The starting design is an 88-residue minibinder that lays two helices against its target, the cyclic-phosphate processing Receiver domain-containing protein from Methylococcaceae.

Target sequence: MAKTNSGKTGQALPFLRLLLIEDNPERIRLIESWLPSDVRLVVASSAGRAIGLLKTIKRNDESPYAGLLLDHDLQDQIVTEAERFLSGTNVLQFIIRHLPSDVPVLVHSMNFRRADDLVQKLRGAKFDVTRIPFSVLHKENLTEWLNDVRDIWEDQ

Starting binder: DSERRERILREIRHSEQRIVRLFQAYQLMLRALRQPLDEFLNSSGGHSREELQQRKRAHRRFRRKLYQQMEQQIEEQEEKIEQLRAQL

Folding the sequences together gives this model.
Amino acid sequence: MAKTNSGKTGQALPFLRLLLIEDNPERIRLIESWLPSDVRLVVASSAGRAIGLLKTIKRNDESPYAGLLLDHDLQDQIVTEAERFLSGTNVLQFIIRHLPSDVPVLVHSMNFRRADDLVQKLRGAKFDVTRIPFSVLHKENLTEWLNDVRDIWEDQ
Amino acid sequence: DSERRERILREIRHSEQRIVRLFQAYQLMLRALRQPLDEFLNSSGGHSREELQQRKRAHRRFRRKLYQQMEQQIEEQEEKIEQLRAQL
Repeated sequence: MAKTNSGKTGQALPFLRLLLIEDNPERIRLIESWLPSDVRLVVASSAGRAIGLLKTIKRNDESPYAGLLLDHDLQDQIVTEAERFLSGTNVLQFIIRHLPSDVPVLVHSMNFRRADDLVQKLRGAKFDVTRIPFSVLHKENLTEWLNDVRDIWEDQ
Repeated sequence: DSERRERILREIRHSEQRIVRLFQAYQLMLRALRQPLDEFLNSSGGHSREELQQRKRAHRRFRRKLYQQMEQQIEEQEEKIEQLRAQL
């Protein structure tokens, strides 16, 4: 039983929880490898999983997520006409509806047209959006985005 | 033909490389911008919570303006790549 000891476990570092909407396992592993130990990554590897997690967000003084990493192009979904219609575009509607707009968003999708549309819609909903296509995303620029995430989280 | 296709592909790669350089330049500017903020946040001066928050907000506003300037140049390169790919 991992219970807190009196006063001693109070030295545990605070952690940030990020939501990653990404279905490519290699990309997930790379992002995890770049994150510091005080960051917890919650992964939604399908549109249905992402929507399910977003719908559980309750209004309170703190968002459950300090930041969102988003790839609109979910490559390995089982595709029917209905599921194709429920693509990452539908996830976007749930992000705007359920996630507080003060949560910073990093868009790392490679598809330029979908990324541009996604970024414009999120900014129209007042999100702070940074786009770094995955091909140029690396530990250093992810860390710089995380600095802003920490600053915003600490101000709440 | 084959020569035309290879020329178009080379132009696409040049534009992709320009996008990489734009992100590298932006990263260097962000690093330079972050350093004075970190020095302020780590100073032993008795800064109020309000002063710390004001300095962080000013940093984020300036970072956003810098990113928006770079973003326009990125979008121009992405448009060029899209037009080139349509010719393949």

Residues numbered above 100 here are the target's, and the rest are the binder's. On helix 1, F23 rests against R131, I132, P133 and V136, while Q27, L30, R31 and R34 follow a largely acidic target helix. On helix 2, K56, R60, R63 and R64 meet acidic side chains, Y67 lies against a strand, and E71, E78 and E82 pair with arginines.

All structures and binding changes come from computational modelling, not measurement. Each mutant is built on the current lead, the best design so far, and compared with it.

## Positions 30 and 63

The replacements are L to I at position 30 and R to Q at position 63. L30 rests on E144, and R63 forms salt bridges with D128 and D148. Taken together, they appear to disfavor predicted binding. I30 still meets E144, but Q63 offers only a hydrogen bond to D148. Removing a positive charge from an acidic patch is a plausible cause, though the replacements cannot be separated.

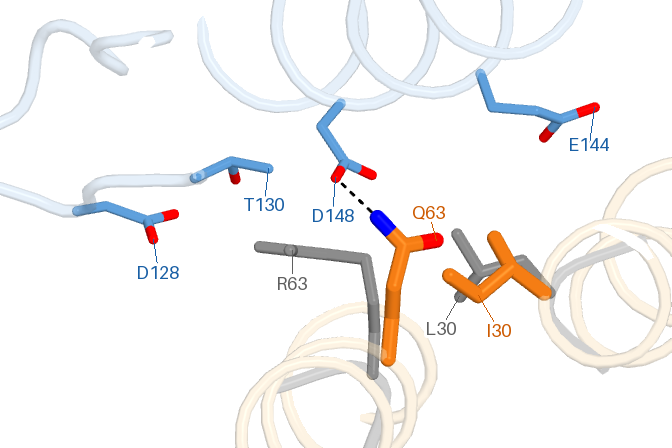
R to Q at position 63 and L to I at position 30, with old side chains gray, new ones orange, and target D128, T130, E144 and D148 blue. Here and below, any dashes link polar atoms that lie close in one sampled model; some don't hold up in repeat predictions, and the text doesn't count them.

## Positions 30 and 82

This mutant combines L to M at position 30, beside E144, with E to K at position 82, which pairs with R113. The prediction reads as a large loss in affinity. M30 only grazes E144, and K82 finds no lasting partner. Reversing a charge that faced an arginine probably hurts, and looser packing at position 30 may add to it.

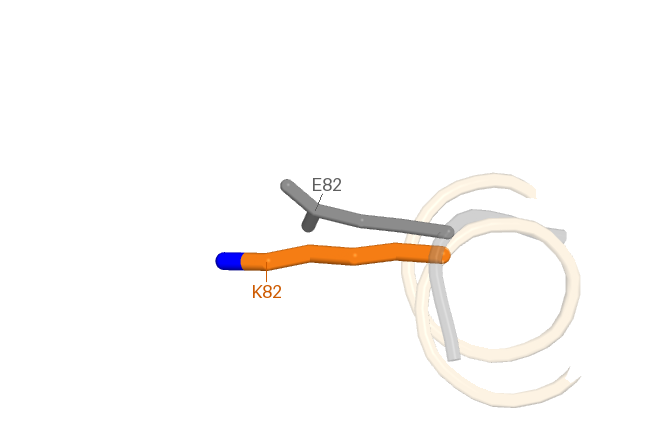
E to K at position 82, with the old binder laid onto the new pose and no target residue near enough to draw.

## Positions 34 and 63

R to K at position 34 comes with R to V at position 63. R34 touches N147 and pairs with D151, while R63 pairs with D128 and D148. Set against the current lead, this mutant is predicted to be a far weaker binder. Its placement on the target is uncertain, so contacts cannot explain the result. In general, lysine keeps arginine's charge but makes fewer hydrogen bonds, and valine gives up both charge and reach.

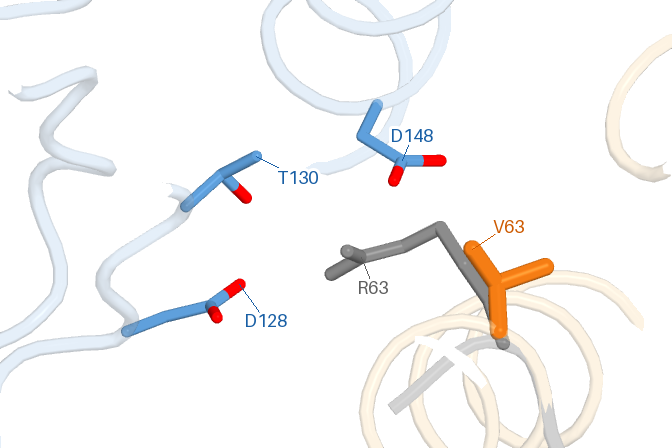
R to V at position 63, with the mutant laid onto the earlier pose beside target D128, T130 and D148.

## Positions 71 and 81

Here E to L at position 71 joins I to F at position 81. E71 forms a salt bridge with R123, and I81 has no consistent target contact. In short, predicted binding is much worse. No reliable bound arrangement emerges. Leucine cannot balance the charge of R123, which may matter, but the bulkier F81 could also contribute.

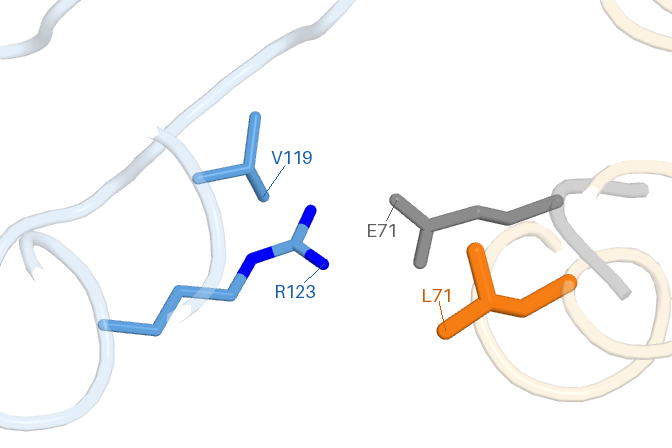
E to L at position 71, near target V119 and R123.

## Positions 27 and 67

The replacements are Q to M at position 27 and Y to T at position 67. Q27 hydrogen-bonds to E140 and touches N141, while Y67 lies on T130 and R131 and hydrogen-bonds to the R131 backbone. Introduced into this binder, the pair is a predicted setback for binding. M27 keeps only N141, and T67 just brushes R123. Both positions give up hydrogen bonding and packing, which a new salt bridge from R34 to D148 apparently cannot offset.

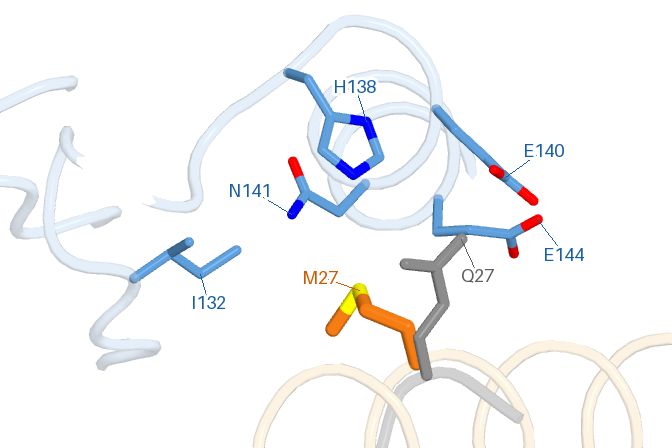
Q to M at position 27, near target H138, E140, N141 and E144.

## Position 67, arginine

Y to R at position 67 exchanges the ring on T130 and R131 for a flexible, charged chain. The computed binding outcome, against the current lead, is a loss. R67 hydrogen-bonds to T130 and pairs with D128, but sits near the positive R123, while R63 loses D128. Repulsion and removal of the tyrosine ring may outweigh the new contacts.

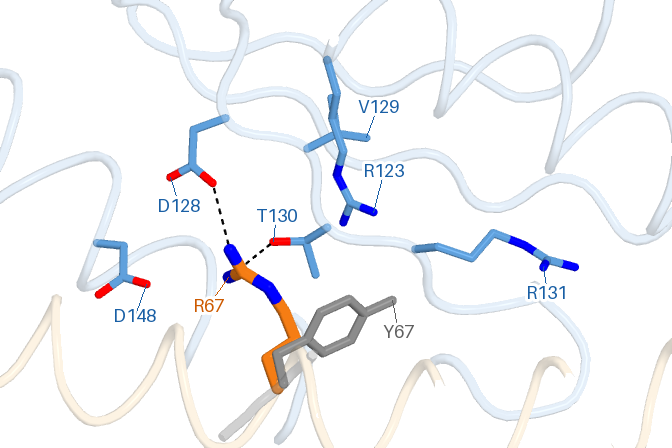
Y to R at position 67, near target R123, D128, T130 and R131.

## Positions 31 and 64

R to V at position 31 accompanies R to I at position 64. R31 pairs with E140 and E144, and R64 with D128. Taken together, the replacements appear to strongly disfavor modelled binding. V31 and I64 hardly reach the target, R63 loses D128, and R60 switches from D155 to D128. Removing both charges probably unsettles the salt-bridge network, but neither replacement can be blamed alone. The starting design remains the current lead.

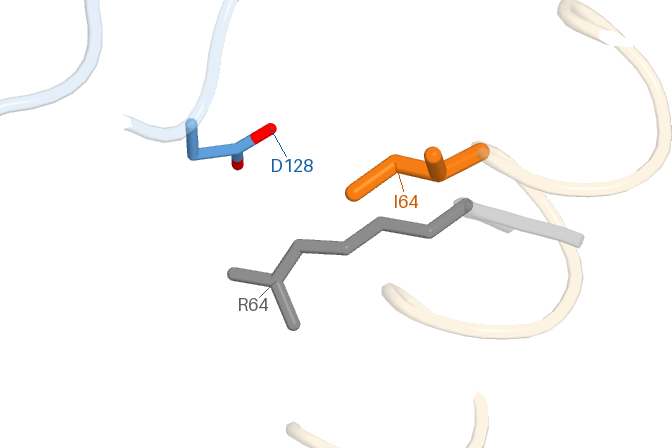
R to I at position 64, beside target D128.

## Positions 72 and 75

This mutant carries Q to R at position 72 and E to L at position 75. Q72 has no lasting target contact, and E75 sits near D116, which is also negative. The prediction reads as a gain in affinity, and both replacements are carried forward. L75 settles against F112 and D116, while R72 still has no partner. Trading charge repulsion for nonpolar packing is the likely benefit, despite some lost contacts elsewhere, though R72 may contribute.

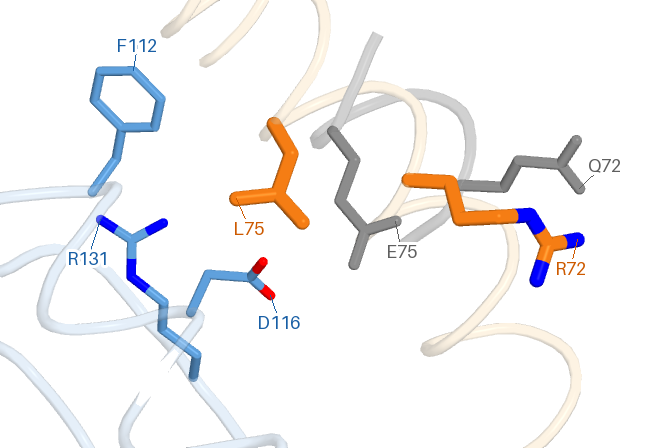
E to L at position 75 and Q to R at position 72, with target F112, D116 and R131.

## Position 68

Q to Y at position 68 enlarges a residue that only skims R123. Set against the current lead, this mutant is a stronger predicted binder, and it becomes the lead. Y68 lightly touches R123, D128 and V129. Elsewhere, K56 regains a salt bridge with E154 and R63 gains one with D151. The ring may help cover the edge of the interface, but such light contacts do not clearly explain the gain.

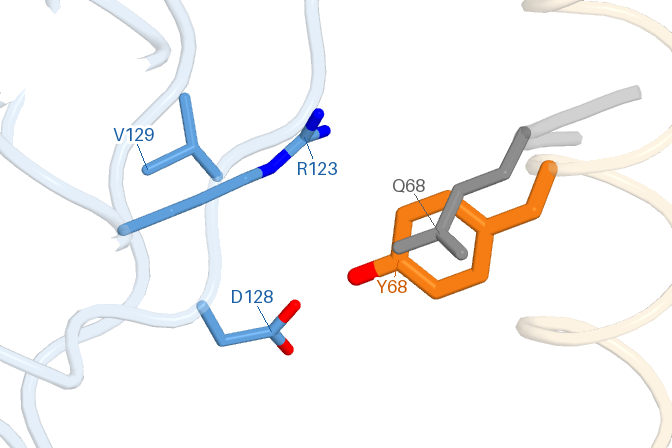
Q to Y at position 68, near target R123, D128 and V129.

## Position 67, histidine

Y to H at position 67 changes the ring that rests on T130 and hydrogen-bonds to the R131 backbone. In a word, predicted binding is worse. H67 keeps both interactions, and neighboring salt bridges show gains as well as losses, so the contacts give no clear explanation. Tyrosine's larger ring may simply cover the strand better.

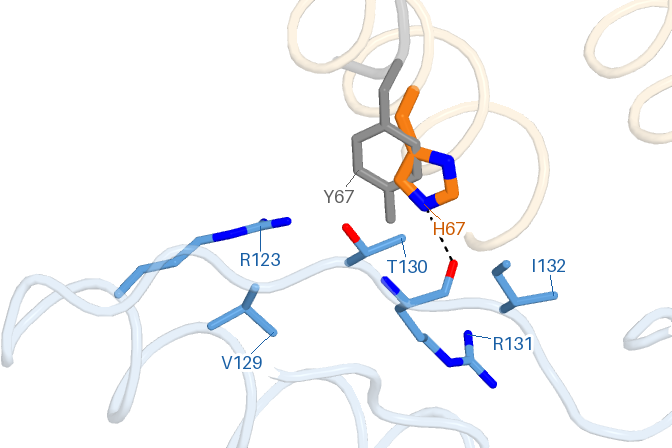
Y to H at position 67, near target V129, T130, R131 and I132.

## Position 71

E to W at position 71 puts a large aromatic side chain in place of R123's salt-bridge partner. Introduced into this binder, it is a major predicted setback for binding. The mutant cannot be placed on the target with confidence. Because the replacement stands alone, position 71 is evidently sensitive, perhaps to lost charge, added bulk or both.

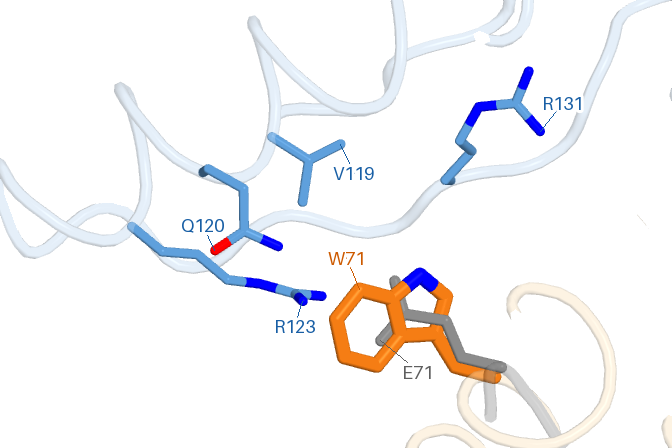
E to W at position 71, near target V119, Q120, R123 and R131.

## Positions 23 and 31

F to V at position 23 comes with R to V at position 31. In the current lead, F23 contacts I132, P133 and V136, and R31 pairs with E140. The computed binding outcome is a gain, and both valines are kept. The binder shifts: V23 and I19 meet V136, Q27 hydrogen-bonds to the E140 backbone, and R34 pairs with D151. V31 only grazes E144. Smaller side chains may let helix 1 seat better, though neither replacement can take the credit alone.

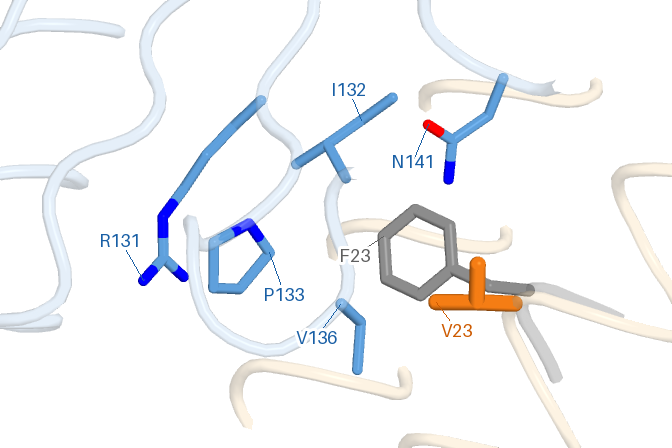
F to V at position 23, near target I132, P133 and V136.

## Position 27

Q to N at position 27 shortens by one carbon the side chain that reaches the E140 backbone and touches N141. Taken on its own, it appears to strongly disfavor predicted binding. N27 still meets N141 but loses the hydrogen bond, and R34, K56 and R63 also lose contacts. Since the amide group is unchanged, glutamine's reach is probably what matters.

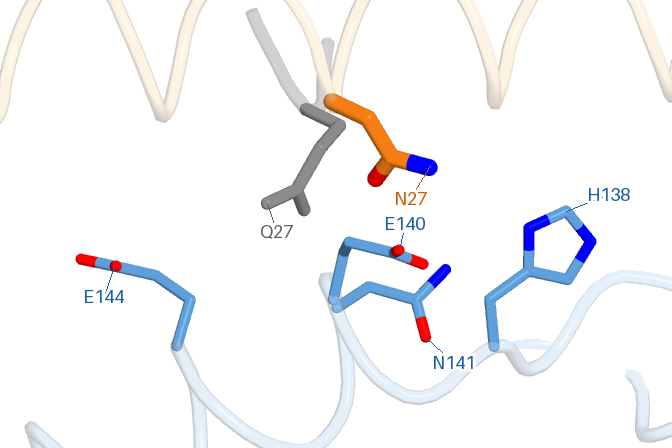
Q to N at position 27, near target H138, E140, N141 and E144.

## Positions 70 and 79

The replacements are M to Q at position 70, which brushes R131 and I132, and E to K at position 79, which rests on F112. The prediction reads as a loss in affinity. Both new residues keep those contacts, so there is no obvious local cause. Farther away, R34 loses N147, K56 loses its salt bridge to D155 and R63 loses D128, which may reflect a poorer overall fit.

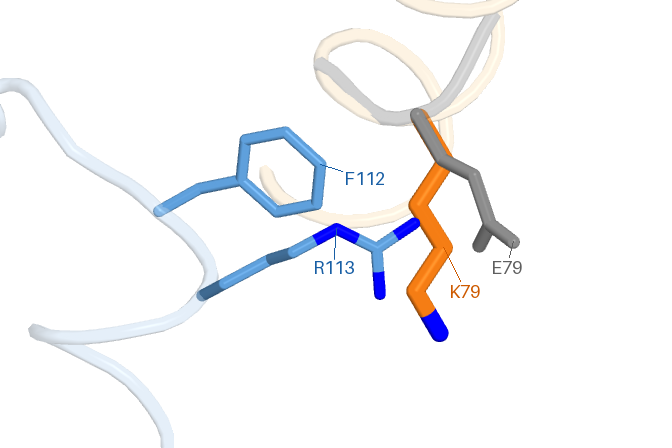
E to K at position 79, near target F112 and R113.

## Positions 64 and 71

R to I at position 64 joins E to H at position 71. R64 leans on D128, while E71 pairs with R123 and lies near D116. Set against the current lead, this mutant is expected to be a far weaker binder. I64 still touches D128, and H71 turns to R131, hydrogen-bonding with it. Loss of the R123 salt bridge would fit the other results at position 71, although I64 also appears in an earlier large predicted loss.

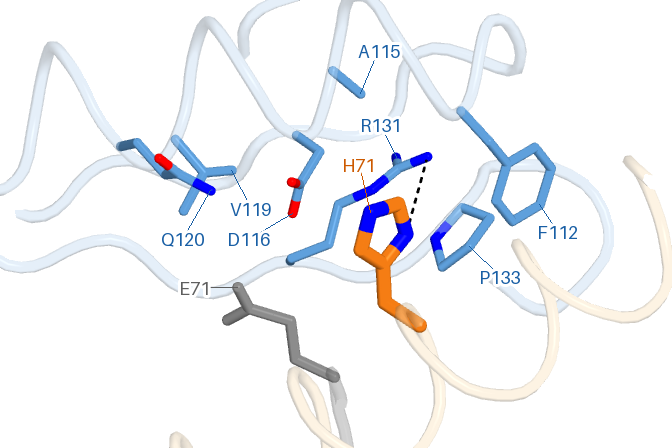
E to H at position 71, near target F112, D116, V119 and R131.

## Positions 20 and 67

V to A at position 20 accompanies Y to H at position 67. V20 is in faint contact with V136, and Y67 lies on T130. In a word, modelled binding is worse. A20 and H67 keep those contacts, leaving the result unexplained, though it agrees with the predicted loss for histidine alone.

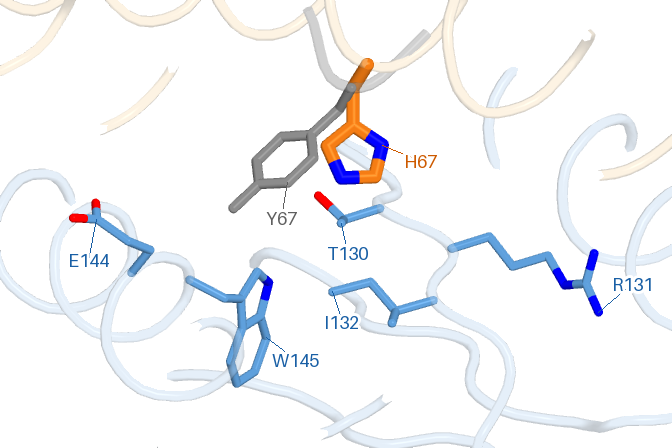
Y to H at position 67, near target T130, R131, I132 and W145.

## The resulting design

The best design comes from the mutant at positions 23 and 31, and is predicted to bind far better than the start. It carries F to V at position 23, R to V at position 31, Q to Y at position 68, Q to R at position 72 and E to L at position 75.

Final binder: DSERRERILREIRHSEQRIVRLVQAYQLMLVALRQPLDEFLNSSGGHSREELQQRKRAHRRFRRKLYYQMERQILEQEEKIEQLRAQL

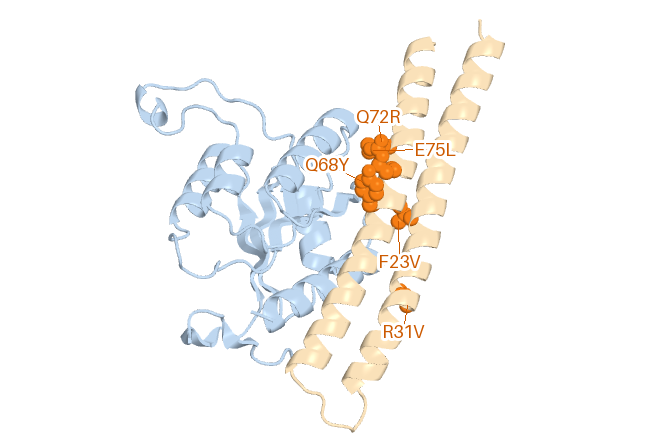
The final complex, with the target pale blue, the binder pale orange and side chains that differ from the start as orange spheres.

The predictions favor a binder that mirrors this target's charges. Positive side chains at positions 34, 56, 60 and 63 serve the acidic patch of D128, D148, D151 and D155, with R64 alongside. Glutamates at 71, 78 and 82 answer R123, R131 and R113. The favored uncharged residues are glutamine at 27, long enough to reach the E140 backbone, leucine at 30 against E144, tyrosines at 67 and 68, and leucine at 75 against F112. Valines at 23 and 31 are favored as a pair, with I19 and V23 covering V136.

The predictions argue against shortening Q27 or replacing Y67, even with similar side chains, and against giving up E71. Less directly, from paired replacements, they also disfavor removing the charge at 63 or 64, reversing it at 79 or 82, and leaving an acid at 75 beside the target's D116.